The binder covers a patch of helix, strand and connecting loop on pimeloyl-ACP methyl ester carboxylesterase from Bacillota, where hydrophobic side chains lie among acidic ones. It is a 123-residue nanobody with three binding loops, CDR1 to CDR3.

Target sequence: MSGGGTSSPVLDFKSLYSLLSDDYKIVVVEKFGYGFSDVVDKERSIDSILEDSRTALTKAGVVGPYVLCPHSMSGIEALYWKQKYPEEVEAIIGLDMAVPEAYEDYKINIPMLKISQFAARVGITRILPGISESEAIKNGTLSDLDKELYRAIFYEKTATTTMLNEVSAIKENAKIVHNNGVPQFPMLLFVSNGIGTGWEEKLWIEYQSSYIENVENVKFINLDFPHYVHDYEYRKISEEIKAFLTKIHNSNKSIW

Starting binder: EVQLVESGGGLVQPGGSLTLSCAASGFIFRNSAMAWYRQAPGKKRELVAYILIFDLTDYMDSVKGRFTISRDNAKNSVYLQMNSLRAEDTAVYYCAKTTVRSRRRGTDDGTYWGQGTLVTVSS

Predicted starting complex, target first:
């Protein structure tokens, strides 16, 4: 599950999920306004976002329970999914995911978002040096063809109306998820050094540690890399994911 | 129930050293932010140092380089090593379990306190 501003979720996560696809069924959800999905101008309430994702999985014939792997802002969506449909979510693997309290005092600059959208739509972003060079392109394992495809999607899908509507709704969505409390279930959380989050490192780590303070079944791993940790540490992250999932499945013995 | 029990306070001469200890119980210690606060006579309680998960620390300016906060997750304990003590360090020292809100906003919301231990720096 991608956060705000990730133009191509399928390509951005490819370095990581390519190491997992032999052992697990991998599903990458491309929300409206992302990757190859349509851009829509509709409300991005937390319920609307959740129903879009659940509908996409149902239409694809993907049945739960799921292990959700959110990055950044999509942590709010994944936590809400666990809160509303607890039987559908087996665990969360957070890739530097945001938690509700991080958005409490967050300031949204709507005029600046509109300026950025205009610049992207009229092609000004195409003349800016290196602006399409995502961490997945710089530091991942993408082929030359996939890199060119990601750059092309960046120019088409940067600052879409859907993305702006999600950012505009994040404070209200986070407040809803915050008020529902912290669910008790298995979590594996990777935390960056805060570079690229908009928060200071200590504050970013404090928000996440405070959120899981009373969660018994959590593993919390600090990675000294920027916000897109899965584009740097995809090998280490894949190894920790495999170990975590093995432990969950051994502990969750089912009567067949 | 959260319980915090400080020890190691006492009388010490200027330039001396003292180690404060805090034994914690009733919560998941390894996941929690811990702090030392102090209150001098007639003054407001002030944050001295805190320690986060991954042993990230911060200190008030007047104690940097002299005081060291540490934790032992196996013993559910937090420590304050105080070196080069000055008369201005005389206070009641409180162990605390803190929240990001209490530190950011300067409030006591969600903070748990020990009973305190007196440190007196006097010749």
């Amino acid at each position: 599950m991608s956060g705000g501003g990730t133009s191509s979720p399928v390509l951005d996560f490819k370095s990581l999920y390519s190491l997992l696809s032999d052992d697990y069924k991998i599903v990458v959800v491309e929300k409206f306004g992302y990757g190859f999905s349509d851009v829509v101008d509709k409300e991005r309430s937390i319920d609307s976002i959740l129903e879009d994702s659940r509908t996409a999985l149902t239409k694809a014939g993907v049945v739960g329970p799921y292990v959700l792997c959110p990055h950044s802002m999509s942590g709010i969506e994944a936590l809400y999914w666990k809160q509303k449909y607890p039987e559908e979510v087996e665990a969360i693997i957070g890739l530097d995911m945001a938690v509700p309290e991080a958005y409490e005092d967050y300031k949204i600059n709507i005029p600046m978002l509109k300026i950025s959208q205009f610049a992207a739509r009229v092609g000004i972003t195409r003349i800016l040096p290196g602006i399409s060079e995502s961490e997945a392109i710089k530091n991942g394992t993408l082929s030359d063809l996939d890199k060119e495809l990601y750059r092309a999607i960046f120019y088409e899908k940067t600052a879409t109306t859907t993305m702006l509507n999600e950012v505009s709704a994040i404070k209200e969505n986070a407040k809803i998820v915050h008020n529902n409390g912290v669910p008790q279930f298995p979590m594996l959380l990777f935390v960056s050094n805060g570079i690229g989050t908009g928060w200071e490192e200590k504050l970013w780590i404090e928000y996440q540690s405070s959120y899981i303070e009373n969660v018994e079944n959590v593993k919390f791993i600090n990675l000294d890399f920027p916000h897109y940790v899965h584009d740097y540490e995809y090998r280490k992250i894949s190894e920790e994911i495999k170990a975590f999932l093995t432990k969950i499945h051994n502990s969750n013995k089912s009567i067949w | 129930e959260v319980q915090l029990v400080e020890s190691g306070g006492g009388l010490v001469q200027p330039g001396g050293s003292l180690t404060l200890s805090c034994a914690a119980s009733g919560f998941i210690f390894r996941n929690s932010a811990m702090a030392w606060y102090r209150q001098a006579p007639g003054k407001k309680r002030e944050l001295v140092a805190y320690i986060l998960i991954f042993d990230l620390t911060d200190y008030m300016d007047s104690v940097k380089g002299r005081f060291t906060i540490s934790r032992d997750n196996a013993k559910n304990s937090v420590y304050l090593q105080m070196n080069s003590l000055r008369a201005e360090d005389t206070a009641v020292y409180y162990c605390a379990k803190t929240t990001v809100r209490s530190r950011r906003r300067g409030t006591d919301d969600g903070t748990y306190w020990g009973q305190g231990t007196l440190v007196t720096v006097s010749s």

Numbering runs sequentially along each chain and follows no antibody scheme. All structures and outcomes come from comparing computed models of the interface, and none is measured. Mutations are always made in the binder, starting from the best design so far, called the incumbent.

## Design 1

Phe54 in CDR2 rests against the target's Ile205, Phe220, Ile221 and Asn222, while Asp108 in CDR3 has no steady contact. Could Phe54→Leu with Asp108→Glu give a tighter hold?

No, the predicted hold stays similar, and the incumbent remains. The smaller Leu54 keeps only Phe220 and Asn222, and Glu108 finds no partner.

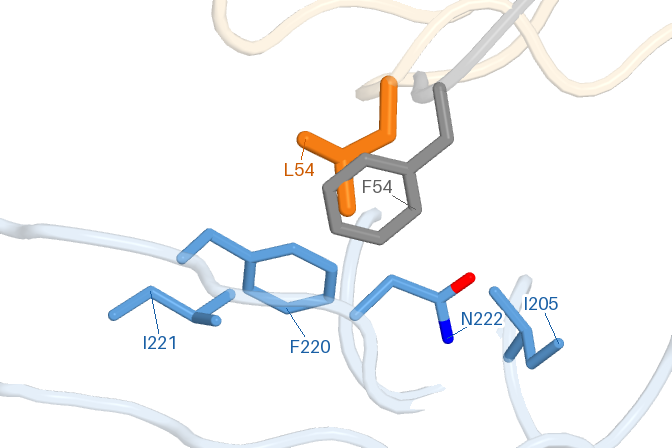
Phe54→Leu beside target Ile205, Phe220, Ile221 and Asn222, with the old side chain gray, the new one orange and target residues blue. In every panel, a dashed line is a polar contact in that particular model; a bond that most other predictions lack is treated as absent in the text.

## Design 2

Asn31 in CDR1 hydrogen-bonds to the target backbone at Ile212 and Val215, and Val100 in CDR3 touches target Glu206 and Tyr207. What do Asn31→Asp and Val100→Pro do to binding?

They greatly impair predicted binding and are dropped. The binder cannot be placed reliably, so contacts cannot show which mutation is responsible.

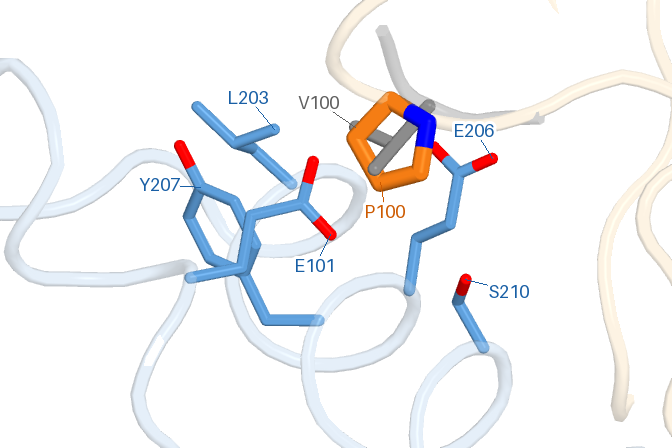
Val100→Pro near target Glu206, Tyr207 and Ser210.

## Design 3

Thr57 in CDR2 hydrogen-bonds through its backbone to target Lys202. Is Thr57→Trp likely to strengthen binding?

No, it is predicted to be about neutral, and threonine stays. Trp57 keeps the same bond, probably because a backbone contact asks little of the side chain.

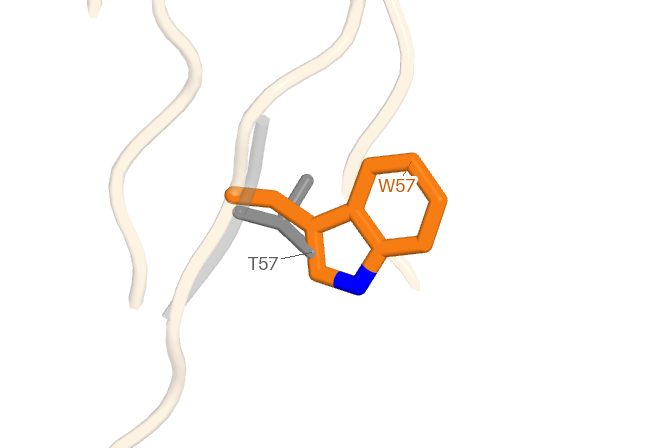
Thr57→Trp, with no target residue near enough to draw.

## Design 4

Tyr50 in CDR2 grazes target Lys202 and Glu206. Does the Tyr50→Asp variant retain less affinity than the incumbent?

No, its computed affinity is about the same, and it is not adopted. Asp50 forms a salt bridge with Lys202, but binder Arg103 loses its bridge to Glu206, and binder Leu52 shifts from Glu206 to Lys202. Gain and loss may cancel.

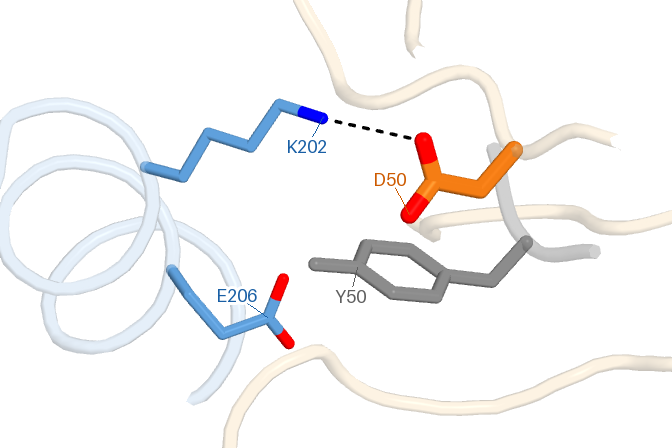
Tyr50→Asp beside target Lys202 and Glu206.

## Design 5

Arg104 in CDR3 meets the target through a salt bridge to Asp105, a hydrogen bond to Tyr207 and contact with Leu203. Does Arg104→Met undermine what the incumbent does well?

No, it keeps pace in the prediction, without replacing the incumbent. Met104 retains only Leu203, and binder Leu52 gains target Lys202. The lost polar contacts may be worth little because water competes for them.

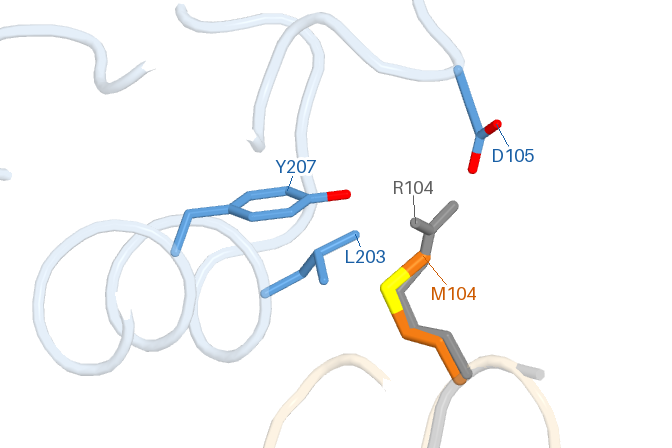
Arg104→Met with target Asp105, Leu203 and Tyr207.

## Design 6

Arg30 in CDR1 only brushes target Glu216. Does Arg30→His improve binding?

No, the modelled effect is roughly neutral, and arginine stays. His30 has no lasting contact, while binder Leu52 picks up target Lys202. There is apparently little to lose at position 30 in this pose.

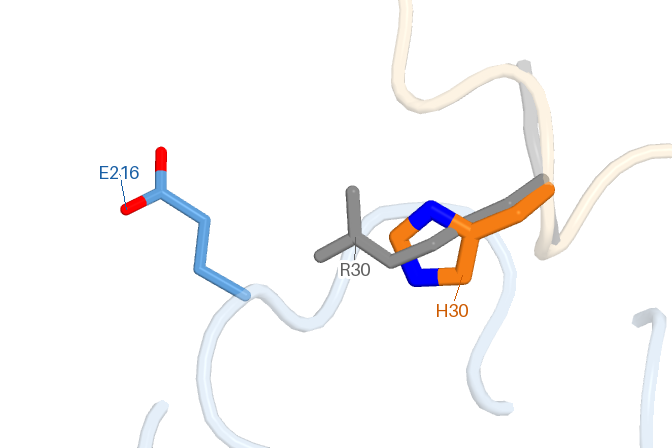
Arg30→His near target Glu216.

## Design 7

In CDR1, Asn31 bonds to the target backbone and Ser32 skims target Glu213. Could Asn31→Val with Ser32→Arg tighten the hold?

No, the predicted hold is far looser, and both are discarded. No dependable pose emerges. Valine cannot make asparagine's side-chain hydrogen bonds and arginine may crowd the loop, but either explanation is conjecture.

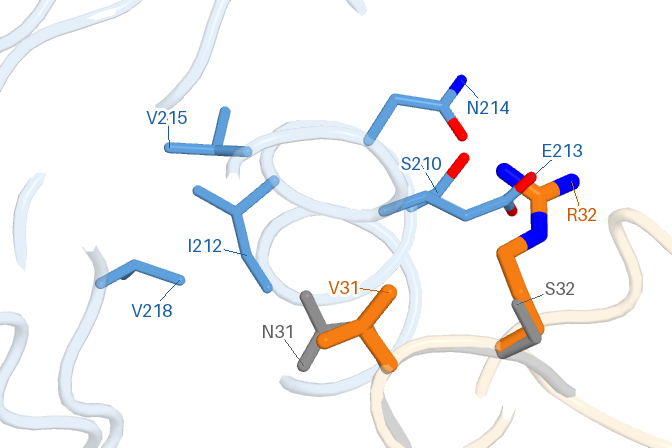
Asn31→Val and Ser32→Arg laid onto the earlier design's pose, near target Ile212, Glu213 and Val215.

## Design 8

In CDR2, Leu52 leans on target Glu206 and Asp58 lightly touches target Lys202. How do Leu52→Gly and Asp58→Tyr affect binding?

They impair computed binding, so the incumbent stands. Neither new residue holds a steady contact. Glycine removes packing surface and tyrosine removes a negative charge near a lysine, and either could matter.

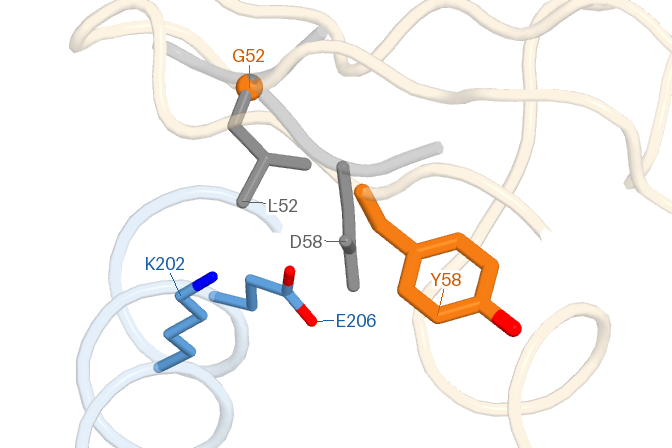
Leu52→Gly and Asp58→Tyr with target Lys202 and Glu206.

## Design 9

Binder Leu52 contacts target Glu206, and binder Phe54 covers the patch around target Phe220. Is Leu52→Ile with Phe54→Leu likely to strengthen binding?

Yes, stronger binding is predicted, and this becomes the incumbent. Ile52 keeps Glu206, which binder Tyr50 now also presses against, while Leu54 touches only target Phe220 and Asn222. Isoleucine's branching may settle the loop, although neither mutation is tested alone.

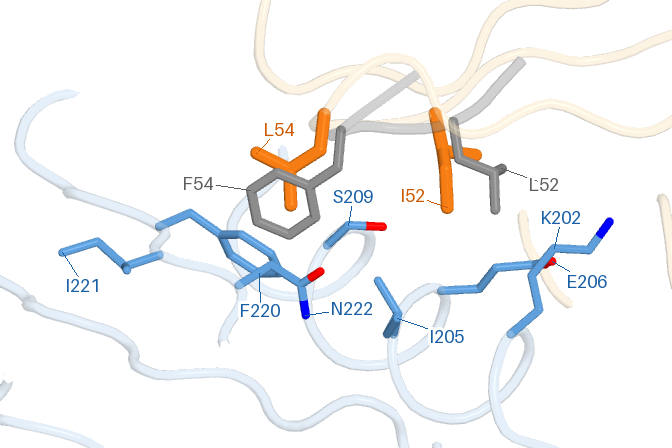
Leu52→Ile and Phe54→Leu near target Ile205, Glu206, Phe220 and Asn222.

## Design 10

Ile53 in CDR2 sits against target Ser209 and Phe220, and Lys97 in CDR3 forms a salt bridge with target Glu213. Does a variant with Ile53→Met and Lys97→His retain less affinity?

Yes, it is expected to retain less and is set aside. Met53 adds target Ile212, and binder Asn31 gains a bond to Glu213's backbone, but His97 offers Glu213 only a hydrogen bond. Losing the charge pair or adding methionine's flexibility could outweigh the gains.

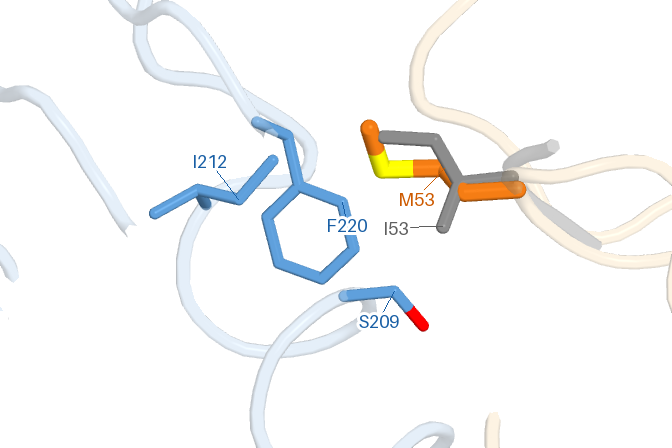
Ile53→Met against target Ser209, Ile212 and Phe220.

## Design 11

Binder Ser32 scarcely reaches target Glu213, while binder Leu54 meets target Phe220 and Asn222. Do Ser32→Thr and Leu54→Tyr undermine the incumbent's fit?

Yes, the prediction worsens, and neither is kept. Thr32 settles against Glu213, and Tyr54 adds target Ile221 and a hydrogen bond to Phe220's backbone. These richer contacts do not explain the decline.

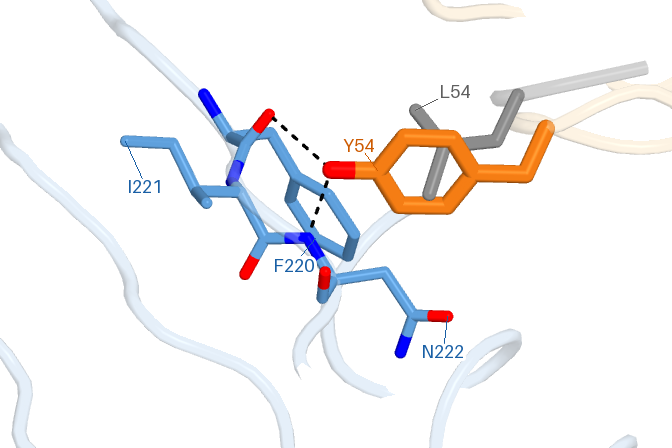
Leu54→Tyr beside target Phe220, Ile221 and Asn222.

## Design 12

Binder Leu54 still touches target Phe220 and Asn222, and binder Val100 lies against target Glu206 and Tyr207. Do Leu54→Phe and Val100→Pro improve binding?

Yes, predicted binding improves, and both carry forward. On the target, Phe54 adds Val191, Ile205 and Ile221, and Pro100 adds Ser210. Binder Asn31 moves a backbone bond from target Ile212 to Glu213. The ring may fill the hydrophobic patch while proline stiffens CDR3, but their shares are unresolved. Proline is evidently tolerated here, which casts suspicion on Asp31 in design 2.

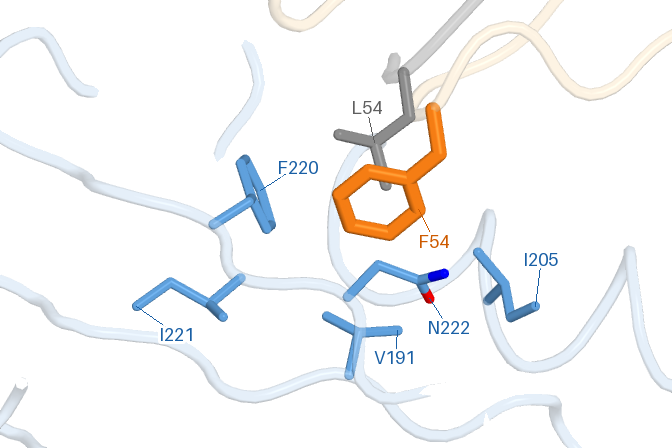
Leu54→Phe among target Val191, Ile205, Phe220, Ile221 and Asn222.

## Design 13

Binder Ile53 nestles against target Ser209 and Phe220. Could Ile53→Lys give a tighter hold?

No, the modelled hold is looser, and isoleucine stays. Lys53 reaches the same residues, but other contacts shift: binder Arg30 loses a bond to target Glu216's backbone, and binder Leu56 trades target Ile205 for Lys202. A charge probably sits poorly in these largely nonpolar surroundings.

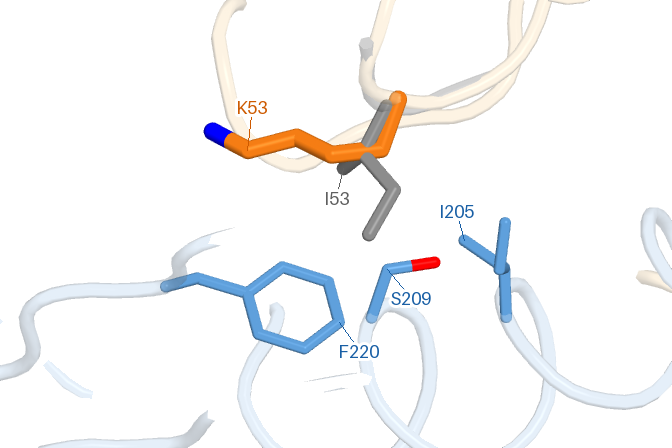
Ile53→Lys with target Ile205, Ser209 and Phe220.

## Design 14

Arg103 in CDR3 makes a salt bridge with target Glu206. Does the Arg103→His variant retain less affinity than the incumbent?

No, it is predicted to have more, and it takes over. His103 merely grazes target Lys202 and Glu206. However, binder Tyr50 now hydrogen-bonds to Glu206, binder Ile52 reaches target Ile205, and binder Asn31 returns to target Ile212's backbone, while some other contacts lapse. Removing the long arginine may let CDR2 seat better.

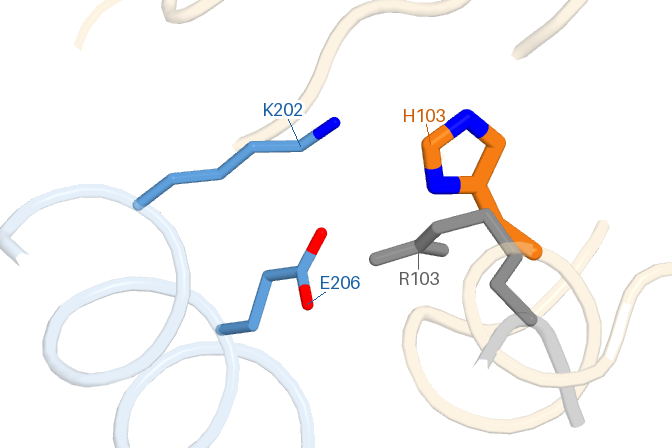
Arg103→His near target Lys202 and Glu206.

## Design 15

CDR1 hydrogen-bonds to the target backbone, with Arg30 reaching Glu216 and Asn31 reaching Ile212 and Val215. Are Arg30→Asn and Asn31→Val likely to strengthen binding?

No, they are predicted to weaken it greatly and are rejected. Asn30 has no stable partner, and Val31 touches target Ile212, Glu213 and Phe220 without hydrogen bonds. Packing seems a poor substitute for these polar anchors.

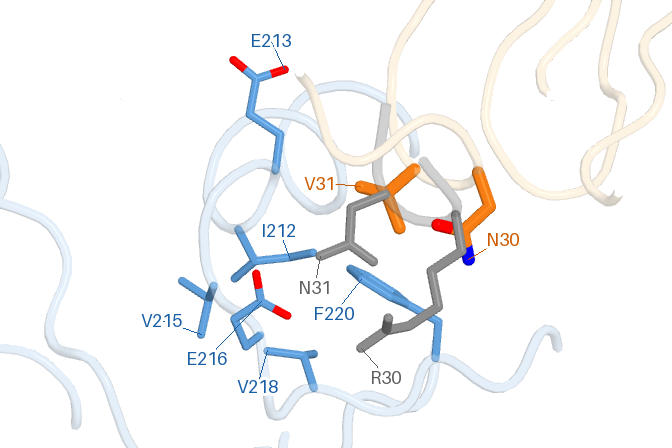
Arg30→Asn and Asn31→Val near target Ile212, Glu213, Val215 and Glu216.

## Design 16

Binder Arg30 bonds to target Glu216's backbone, and binder Phe54 spans target Val191, Ile205, Phe220, Ile221 and Asn222. Do Arg30→Tyr and Phe54→Tyr leave the binder with less affinity?

Yes, computed affinity falls sharply, and the incumbent stays. Tyr30 just brushes target Val218, and Tyr54 keeps only Asn222. A hydroxyl may suit this patch poorly, consistent with design 11, but the lost Arg30 bond could also contribute.

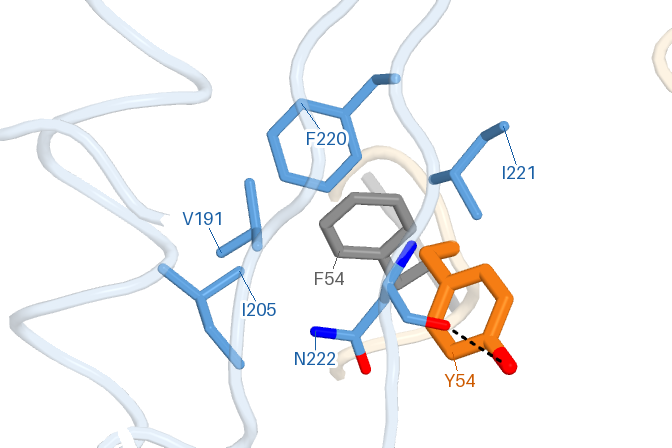
Phe54→Tyr with target Val191, Ile205, Phe220, Ile221 and Asn222.

## Design 17

Binder Asn31 holds the backbone of target Ile212 and Val215, while binder Phe54 occupies the hydrophobic patch. Do Asn31→Thr and Phe54→Trp undermine what the incumbent does well?

Yes, predicted binding suffers, and neither is retained. Thr31 bonds to the target backbone at Ile212 and Glu213, losing Val215. Trp54 hydrogen-bonds to target Val191, Ser192 and Asn222 but leaves Phe220 and Ile221, and binder Tyr50 loses its bond to target Glu206. The larger ring or the altered CDR1 anchor may shift the fit.

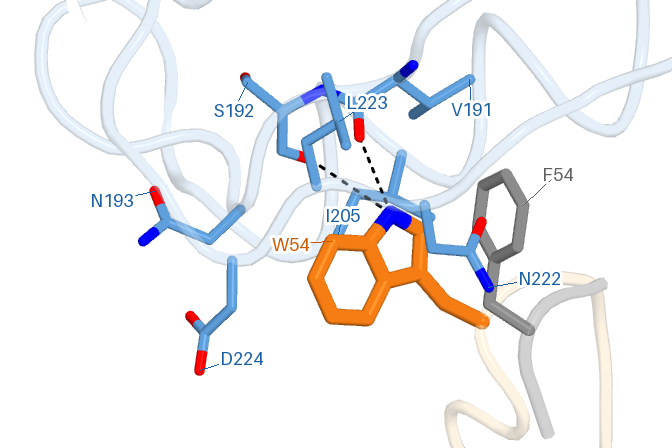
Phe54→Trp among target Val191, Ser192, Ile205 and Asn222.

## The overall best and what the target wants

Design 14 ranks best, with far better predicted binding than the start. It carries Leu52→Ile, Val100→Pro and Arg103→His, with phenylalanine back at position 54.

Final binder: EVQLVESGGGLVQPGGSLTLSCAASGFIFRNSAMAWYRQAPGKKRELVAYIIIFDLTDYMDSVKGRFTISRDNAKNSVYLQMNSLRAEDTAVYYCAKTTPRSHRRGTDDGTYWGQGTLVTVSS

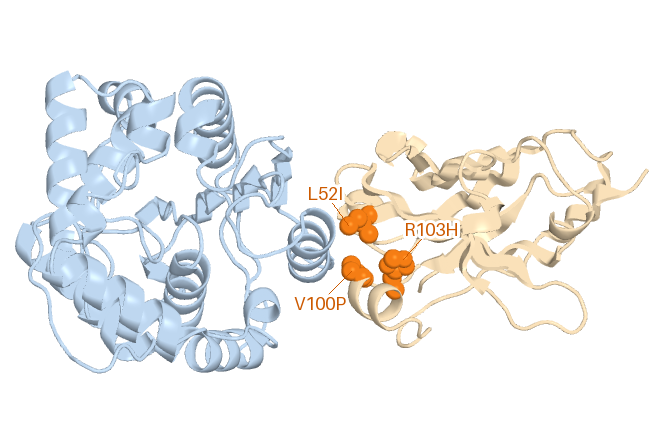
The final complex, with the target pale blue, the binder pale orange and side chains that differ from the start as orange spheres.

The predictions favor a hydrophobic CDR2, with Ile52, Ile53 and Phe54 covering the area around target Ile205 and Phe220. Beside them, binder Tyr50 hydrogen-bonds to target Glu206 and binder Asp58 pairs with target Lys202. In CDR1 they favor hydrogen-bond donors that reach the target backbone, especially Asn31: every design replacing it fares worse, though each carries a second mutation. In CDR3 the favored combination is Pro100 and His103, with Lys97, Arg101 and Arg104 facing target glutamates, although the charge at 104 appears dispensable in the starting design.

The predictions discourage lysine at binder position 53. More tentatively, since the evidence comes from paired mutations, they discourage glycine at 52, tyrosine or tryptophan at 54 and loss of the charge at 97. Extra contacts and salt bridges are not reliably rewarded, and seem to help only when the neighboring loops keep their fit.